This lecture concerns a bacterial protein containing a DUF1905 domain, a family whose name simply marks it as a domain of unknown function. The binder is a minibinder of 90 residues. Every complex and every ranking discussed here comes from computed structures; nobody has measured binding for any of them.

Target sequence: MKEPGINYQFSAKVCHHSSSPEMPGWMLVLLPKKLSFEIRKLFKELEEGWGRMKVIAQIGKSEWRTAIWFDTKQGTYLLPIKAEIRKKEQIVKDQVVNIVIMINI

Starting binder sequence: DYFKKLLKLLSEKGDVKIEKEKDDFPGIYKFKITSDNGVYFIKLYDDEEDDSFFLAFYENDKELFSVFLDPEFKNSELYKLAKEILKLVQ

The target site combines a strand surface, including W26, R52, W69 and P80, with loops around M23 and P24 and around E48, G49 and W50. At one edge lie K82, A83, E84 and R86, so the site offers both exposed aromatic rings and charge. The starting binder meets it mostly with its strands and the loops between them. Each variant below is compared with the incumbent, the best design so far.

Q: The first variant makes two edits, F to M at position 3 in the binder's first helix and F to G at position 25 in a loop. What happens to the ranking?

A: It stays about the same, so the incumbent is unchanged. Binder F3 only grazes target M23, and M3 makes no lasting contact. F25 lies against target E48 and G49, while G25, having no side chain, touches nothing steadily. The backbone H-bond from binder S66 to target W26 also disappears. Perhaps the F25 contact contributes little here, though two edits together cannot settle that.

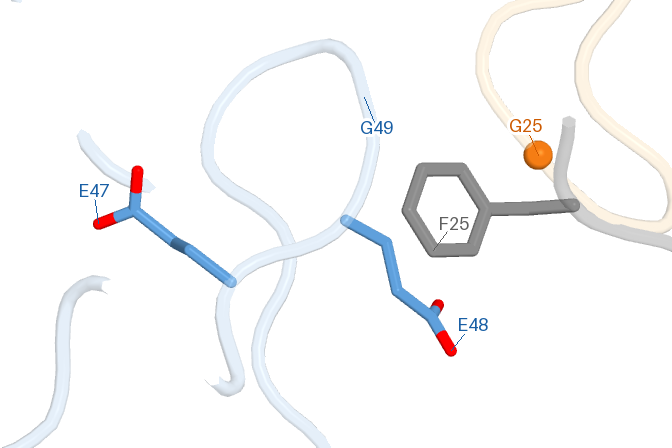
Close-up of F to G at position 25, with the old side chain in gray, the new one in orange and target residues E47, E48 and G49 in blue. Here and below, any dashes link polar atoms that lie close in one sampled model; the text counts only contacts that most of the models share.

Q: Now take a single edit, I to M at position 28 in the binder's second strand. Does the longer side chain matter?

A: This variant ranks better and becomes the incumbent, carrying M28 forward. I28 rests on target W50 alone; M28 reaches E48, G49, W50 and R52. A likely reason is that the longer, flexible, nonpolar side chain covers more of this surface. Binder F73 also gains a contact with target P24.

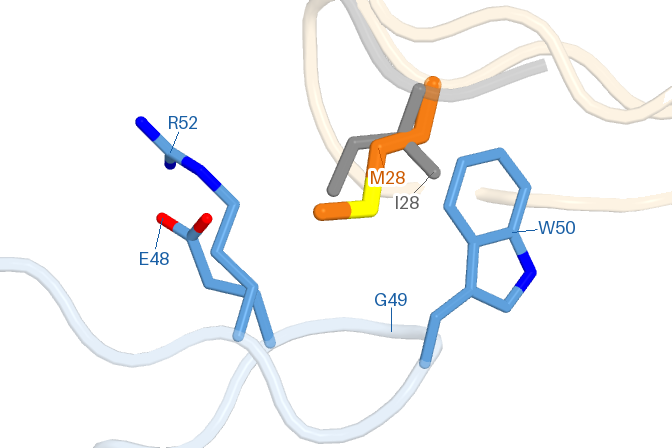
Close-up of I to M at position 28, with target residues E48, G49, W50 and R52.

Q: What if two neighboring positions in the fifth strand shrink, S to G at position 66 and F to A at position 68?

A: The variant ranks far worse, and the incumbent stays. Before the edits, S66 makes a backbone H-bond to target S19, and F68 packs against W26 and P80. Afterwards the model offers no trustworthy placement of the binder, so there are no new contacts to read. Losing the large aromatic ring at 68 may be costly, but the two edits are not separated.

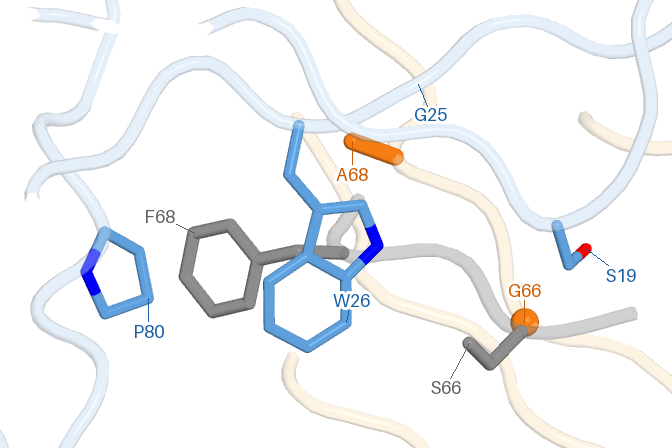
Close-up of S to G at position 66 and F to A at position 68, with target residues S19, G25, W26 and P80.

Q: The next variant combines M to I at position 28 with E to N at position 63 and S to K at position 66, both in the fifth strand. Where does it land?

A: It ranks worse, so M28, E63 and S66 all remain. I28 falls back to touching W50 alone. Position 63 has no steady target contact before or after. K66 gives up the backbone H-bond to S19 and forms a salt bridge with target D71, while binder F54 gains contact with W26. The shorter reach at 28 plausibly hurts, though the other edits may share the blame.

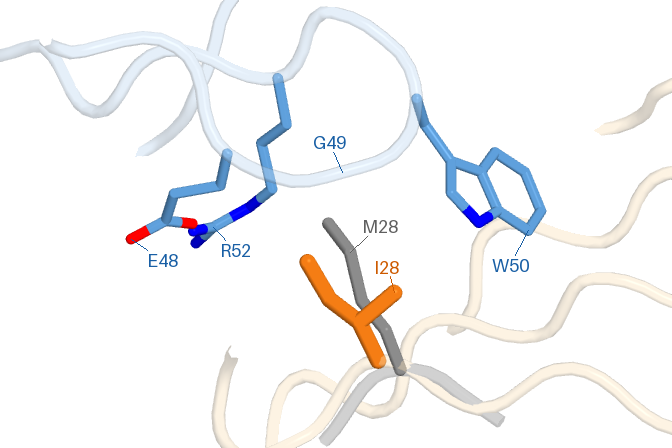
Close-up of M to I at position 28, beside target residues E48, G49, W50 and R52.

Q: Consider D to Y at position 50, in a binder loop. Can an aromatic ring replace a negative charge there?

A: The ranking is about the same, and the incumbent keeps D50. The aspartate's salt bridge with target K82 is gone; Y50 lies against R65 instead. Elsewhere, binder E63 gains H-bonds to H17 and S19, and Y2 touches S20, but E72 loses its salt bridge with R86 and F54 loses W50 and W69. Gains and losses may roughly cancel.

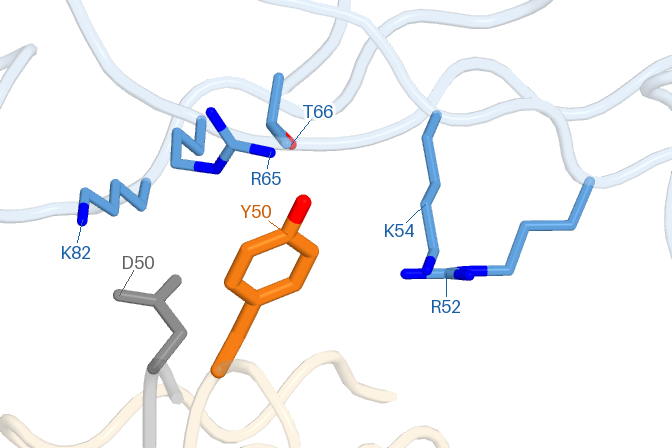
Close-up of D to Y at position 50, with target residues R52, K54, R65, T66 and K82.

Q: At position 43, in the third strand, K becomes R. Both carry a positive charge; are they interchangeable?

A: Not in this setting: the edit is predicted to destabilize the complex, and K43 stays. Yet both side chains pack against target W50, so the listed contacts do not explain the drop.

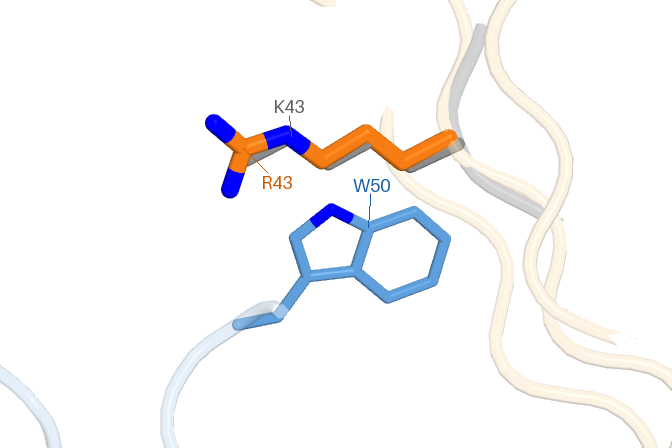
Close-up of K to R at position 43, with target residue W50.

Q: Two conservative edits arrive together, F to Y at position 25 in the loop and V to I at position 67 in the fifth strand. What do they do?

A: The pair is predicted to stabilize the complex, and Y25 and I67 join the incumbent. Y25 keeps F25's contacts with E48 and G49. V67 touches W26, whereas I67 touches both P24 and W26. The slightly larger nonpolar side chain at 67 may help, but the edits are not tested apart.

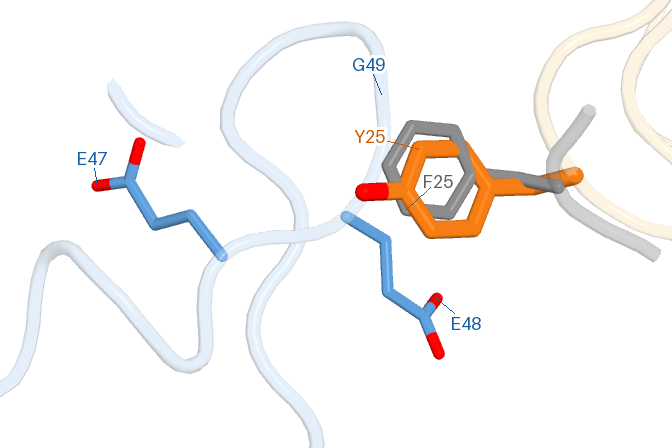
Close-up of F to Y at position 25, with target residues E47, E48 and G49.

Q: Three edits come next: V to I at position 39 and K to R at position 43, both in the third strand, and F to N at position 73 in a loop. How does the variant compare?

A: Far worse, and none of the three is kept. Position 39 has no steady target contact either way, and R43 still packs on W50. N73 loses F73's contact with P24, as might be expected when a small polar group replaces an aromatic one. Y25 also loses G49, while D24 gains an H-bond to W50 and K30 packs on that same residue. Which edit does the damage remains open.

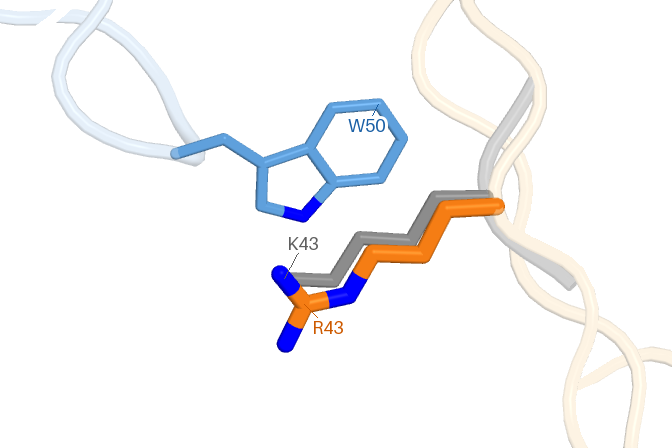
Close-up of K to R at position 43, shown against target residue W50.

Q: What follows from F to Y at position 3 in the first helix, together with F to Q at position 68 in the fifth strand?

A: The variant ranks far worse; F3 and F68 stay. Y3 actually settles more firmly on M23 than F3 does. Q68 keeps W26 and P80 but loses W69. Replacing an aromatic side chain with a polar one seems a poor match for this nonpolar patch, although this pairing alone cannot assign the loss.

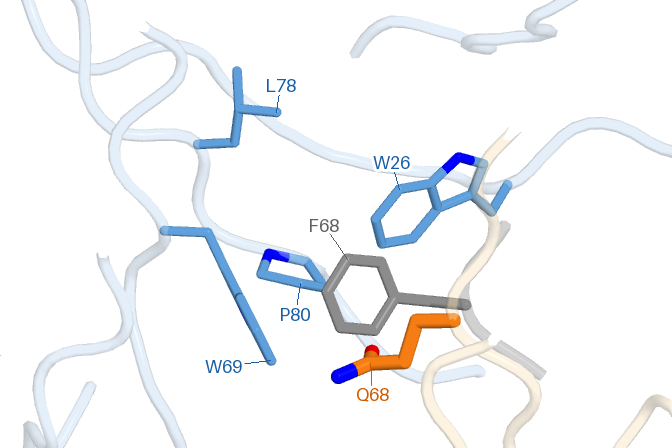
Close-up of F to Q at position 68, with target residues W26, W69, L78 and P80.

Q: Position 43 returns, this time with K to Y as the only edit. Would a ring suit a neighboring tryptophan?

A: It is predicted to destabilize the complex strongly, so K43 remains. Y43 packs on W50 just as K43 does, and the contacts give no account of the size of the fall. One possibility is that losing the lysine's positive charge matters.

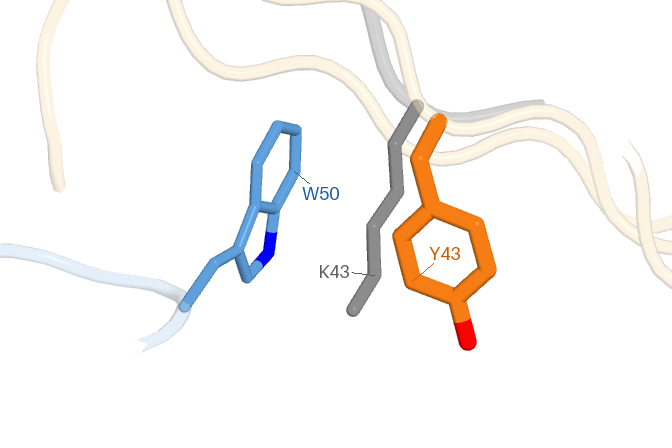
Close-up of K to Y at position 43, with W50 of the target.

Q: Another trio: K to Q at position 30 in the second strand, A to F at position 56 in the fourth, and P to E at position 71 in a loop. Does it help?

A: Yes, this variant ranks better, and Q30, F56 and E71 enter the incumbent. None of the original three side chains has a steady target contact. Q30 now grazes W50, F56 packs on W69, and E71 packs on E84 and H-bonds to its backbone, despite the two like charges sitting close. D50 also packs on K82, while F54 trades W50 for W26. The new aromatic contact at 56 may contribute, but credit cannot be divided.

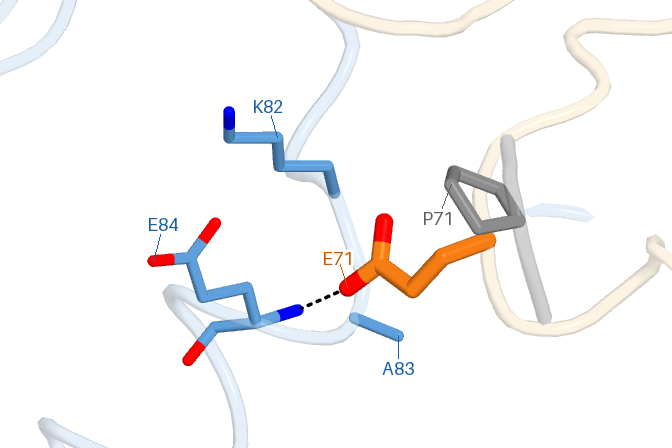
Close-up of P to E at position 71, with target residues K82, A83 and E84.

Q: Next, D to T at position 23 in a loop and S to R at position 66 in the fifth strand. Can position 66 take a large, charged side chain?

A: Here it can: the variant ranks better and becomes the incumbent, with T23 and R66 retained. T23 goes from no steady contact to a light touch on W50. R66 keeps the backbone H-bonds to S19 and W26, and its side chain adds packing on W26. Q30 gains an H-bond to W50, and D50 both H-bonds to and packs on T66. The longer side chain at 66 probably offers extra contact area, though T23 may share the credit.

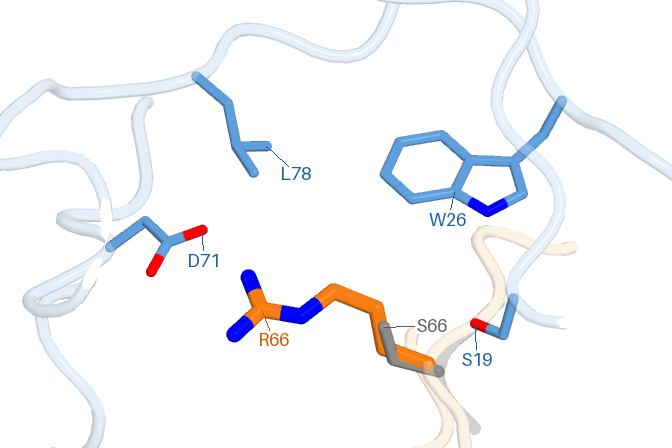
Close-up of S to R at position 66, with target residues S19, W26, D71 and L78.

Q: F to Y at position 3 now comes alone. What does the extra hydroxyl do?

A: Very little: the ranking is about the same, and F3 stays. Either ring only brushes M23, so a small effect is unsurprising.

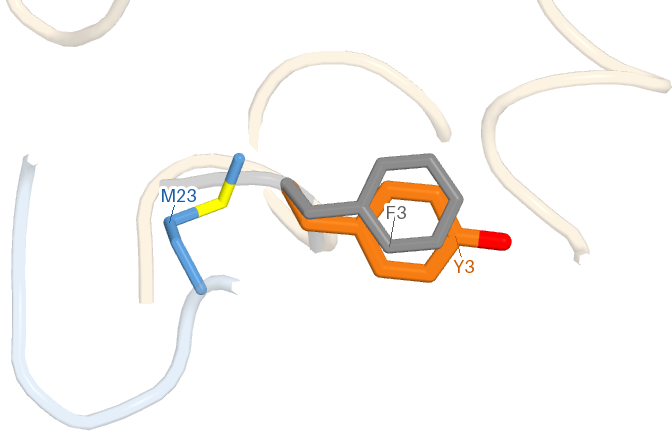
Close-up of F to Y at position 3, near target residue M23.

Q: And F to Q at position 68, also alone?

A: It ranks worse, and the incumbent keeps F68. The phenylalanine packs on W26, P80 and K82; the glutamine retains only the first two. F54 loses L78, even as F56 gains W50, D1 gains E22 and Y2 gains S20. A polar side chain probably suits the nonpolar surface here less well than an aromatic one.

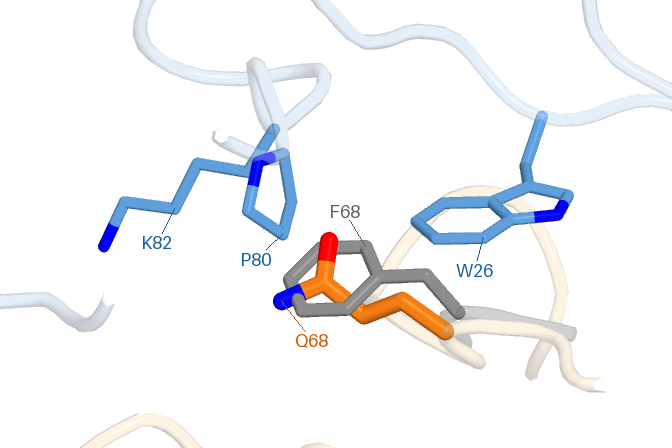
Close-up of F to Q at position 68, with target residues W26, P80 and K82.

Q: What about Y to D at position 29 in the second strand, D to E at position 47 in the third, and F to I at position 68 in the fifth?

A: This variant ranks far worse, and all three original residues stay. In the incumbent, Y29 lightly touches W50, D47 forms a salt bridge with R52, and F68 covers W26, P80 and K82. The new model has no dependable binding arrangement, so it cannot show which edit is responsible.

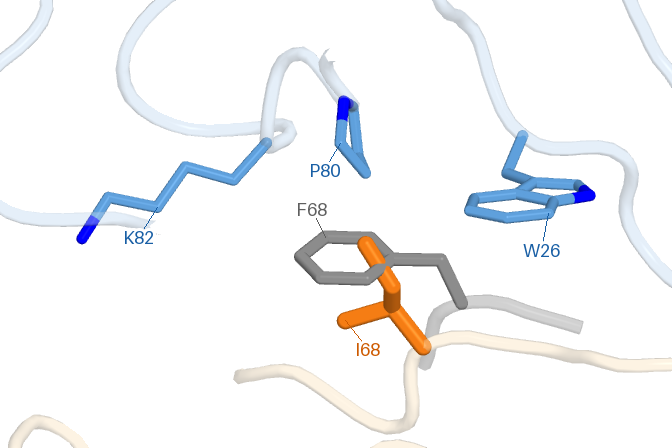
Close-up of F to I at position 68, with W26, P80 and K82 of the target.

Q: K to R is made at two places, position 4 in the first helix and position 43 in the third strand. Does the result match the earlier arginine at 43?

A: Not quite: this time the ranking is about the same, and both lysines stay. Position 4 has no steady target contact in either form, and position 43 packs on W50 in both. The effect of arginine at 43 may depend on the surrounding design, but the contacts do not show how.

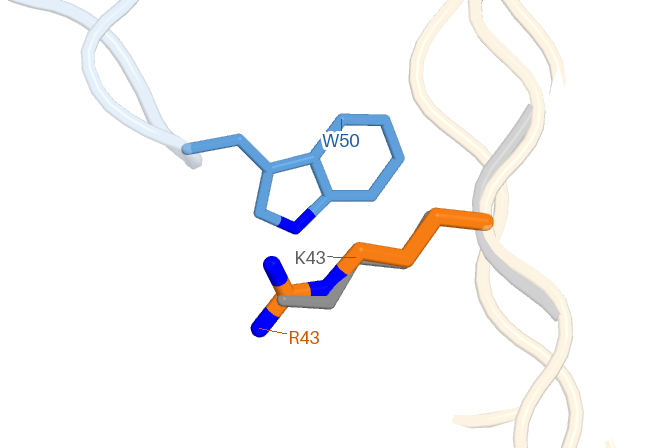
Close-up of K to R at position 43, again with target residue W50.

Q: Finally, F to P at position 54, in the fourth strand. Can proline stand in?

A: It ranks far worse, so F54 stays. F54 packs on W26, W69 and L78, whereas P54 reaches only W69. Y45 loses W69, and D50 and F68 both lose K82, although F68 picks up W69 and L78. Proline is smaller, lacks an aromatic ring and often disrupts strands, any of which could contribute.

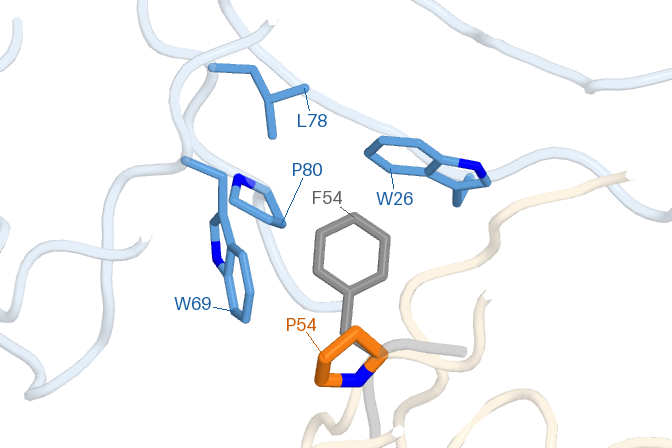
Close-up of F to P at position 54, with target residues W26, W69, L78 and P80.

The overall best is therefore the variant that brings in T23 and R66, on top of M28, Y25, I67, Q30, F56 and E71. It ranks far better than the starting design, and its modelled interface is confident.

Final binder sequence: DYFKKLLKLLSEKGDVKIEKEKTDYPGMYQFKITSDNGVYFIKLYDDEEDDSFFLFFYENDKELFRIFLDEEFKNSELYKLAKEILKLVQ

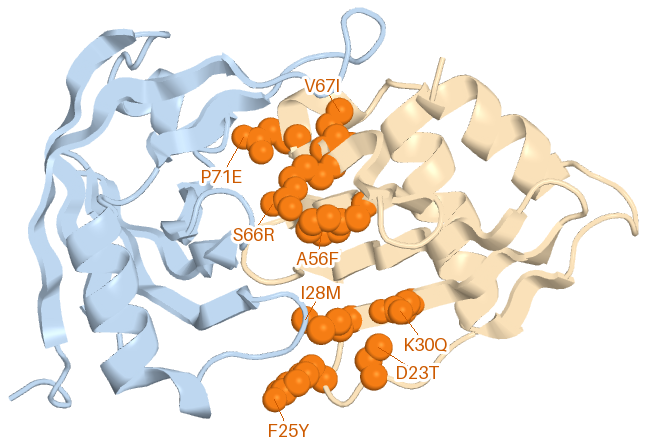
The whole final complex, with the target in pale blue, the binder in pale orange and the side chains that differ from the start as orange spheres.

What does this target want from a binder? Above all, the predictions favor broad nonpolar cover over its exposed aromatic rings. Around W26, W69, L78 and P80, that means phenylalanine at binder positions 54 and 68. Proline at 54 and glutamine at 68 each rank lower on their own, and alanine or isoleucine at 68 appears only in combinations that fail badly. Phenylalanine at 56 and isoleucine at 67 fit the same pattern, but each arrives with other edits.

Around E48, G49, W50 and R52, a long, flexible methionine at 28 has the clearest support. Lysine is the safest choice at 43: tyrosine is strongly disfavored, and arginine ranks worse or level. Position 25 is less certain, since tyrosine comes with a gain but glycine with no clear loss.

At 66, arginine looks promising beside W26, while lysine and glycine appear in losing combinations; none is tested alone. Near the charged edge, D50 can pair with K82, yet tyrosine there ranks about level, so that salt bridge does not look essential. D70 and E72 also make polar contacts at this edge, but they are never edited. The things to avoid, then, are polar or undersized replacements in the aromatic patch, proline at 54, and the assumption that keeping a contact keeps the ranking.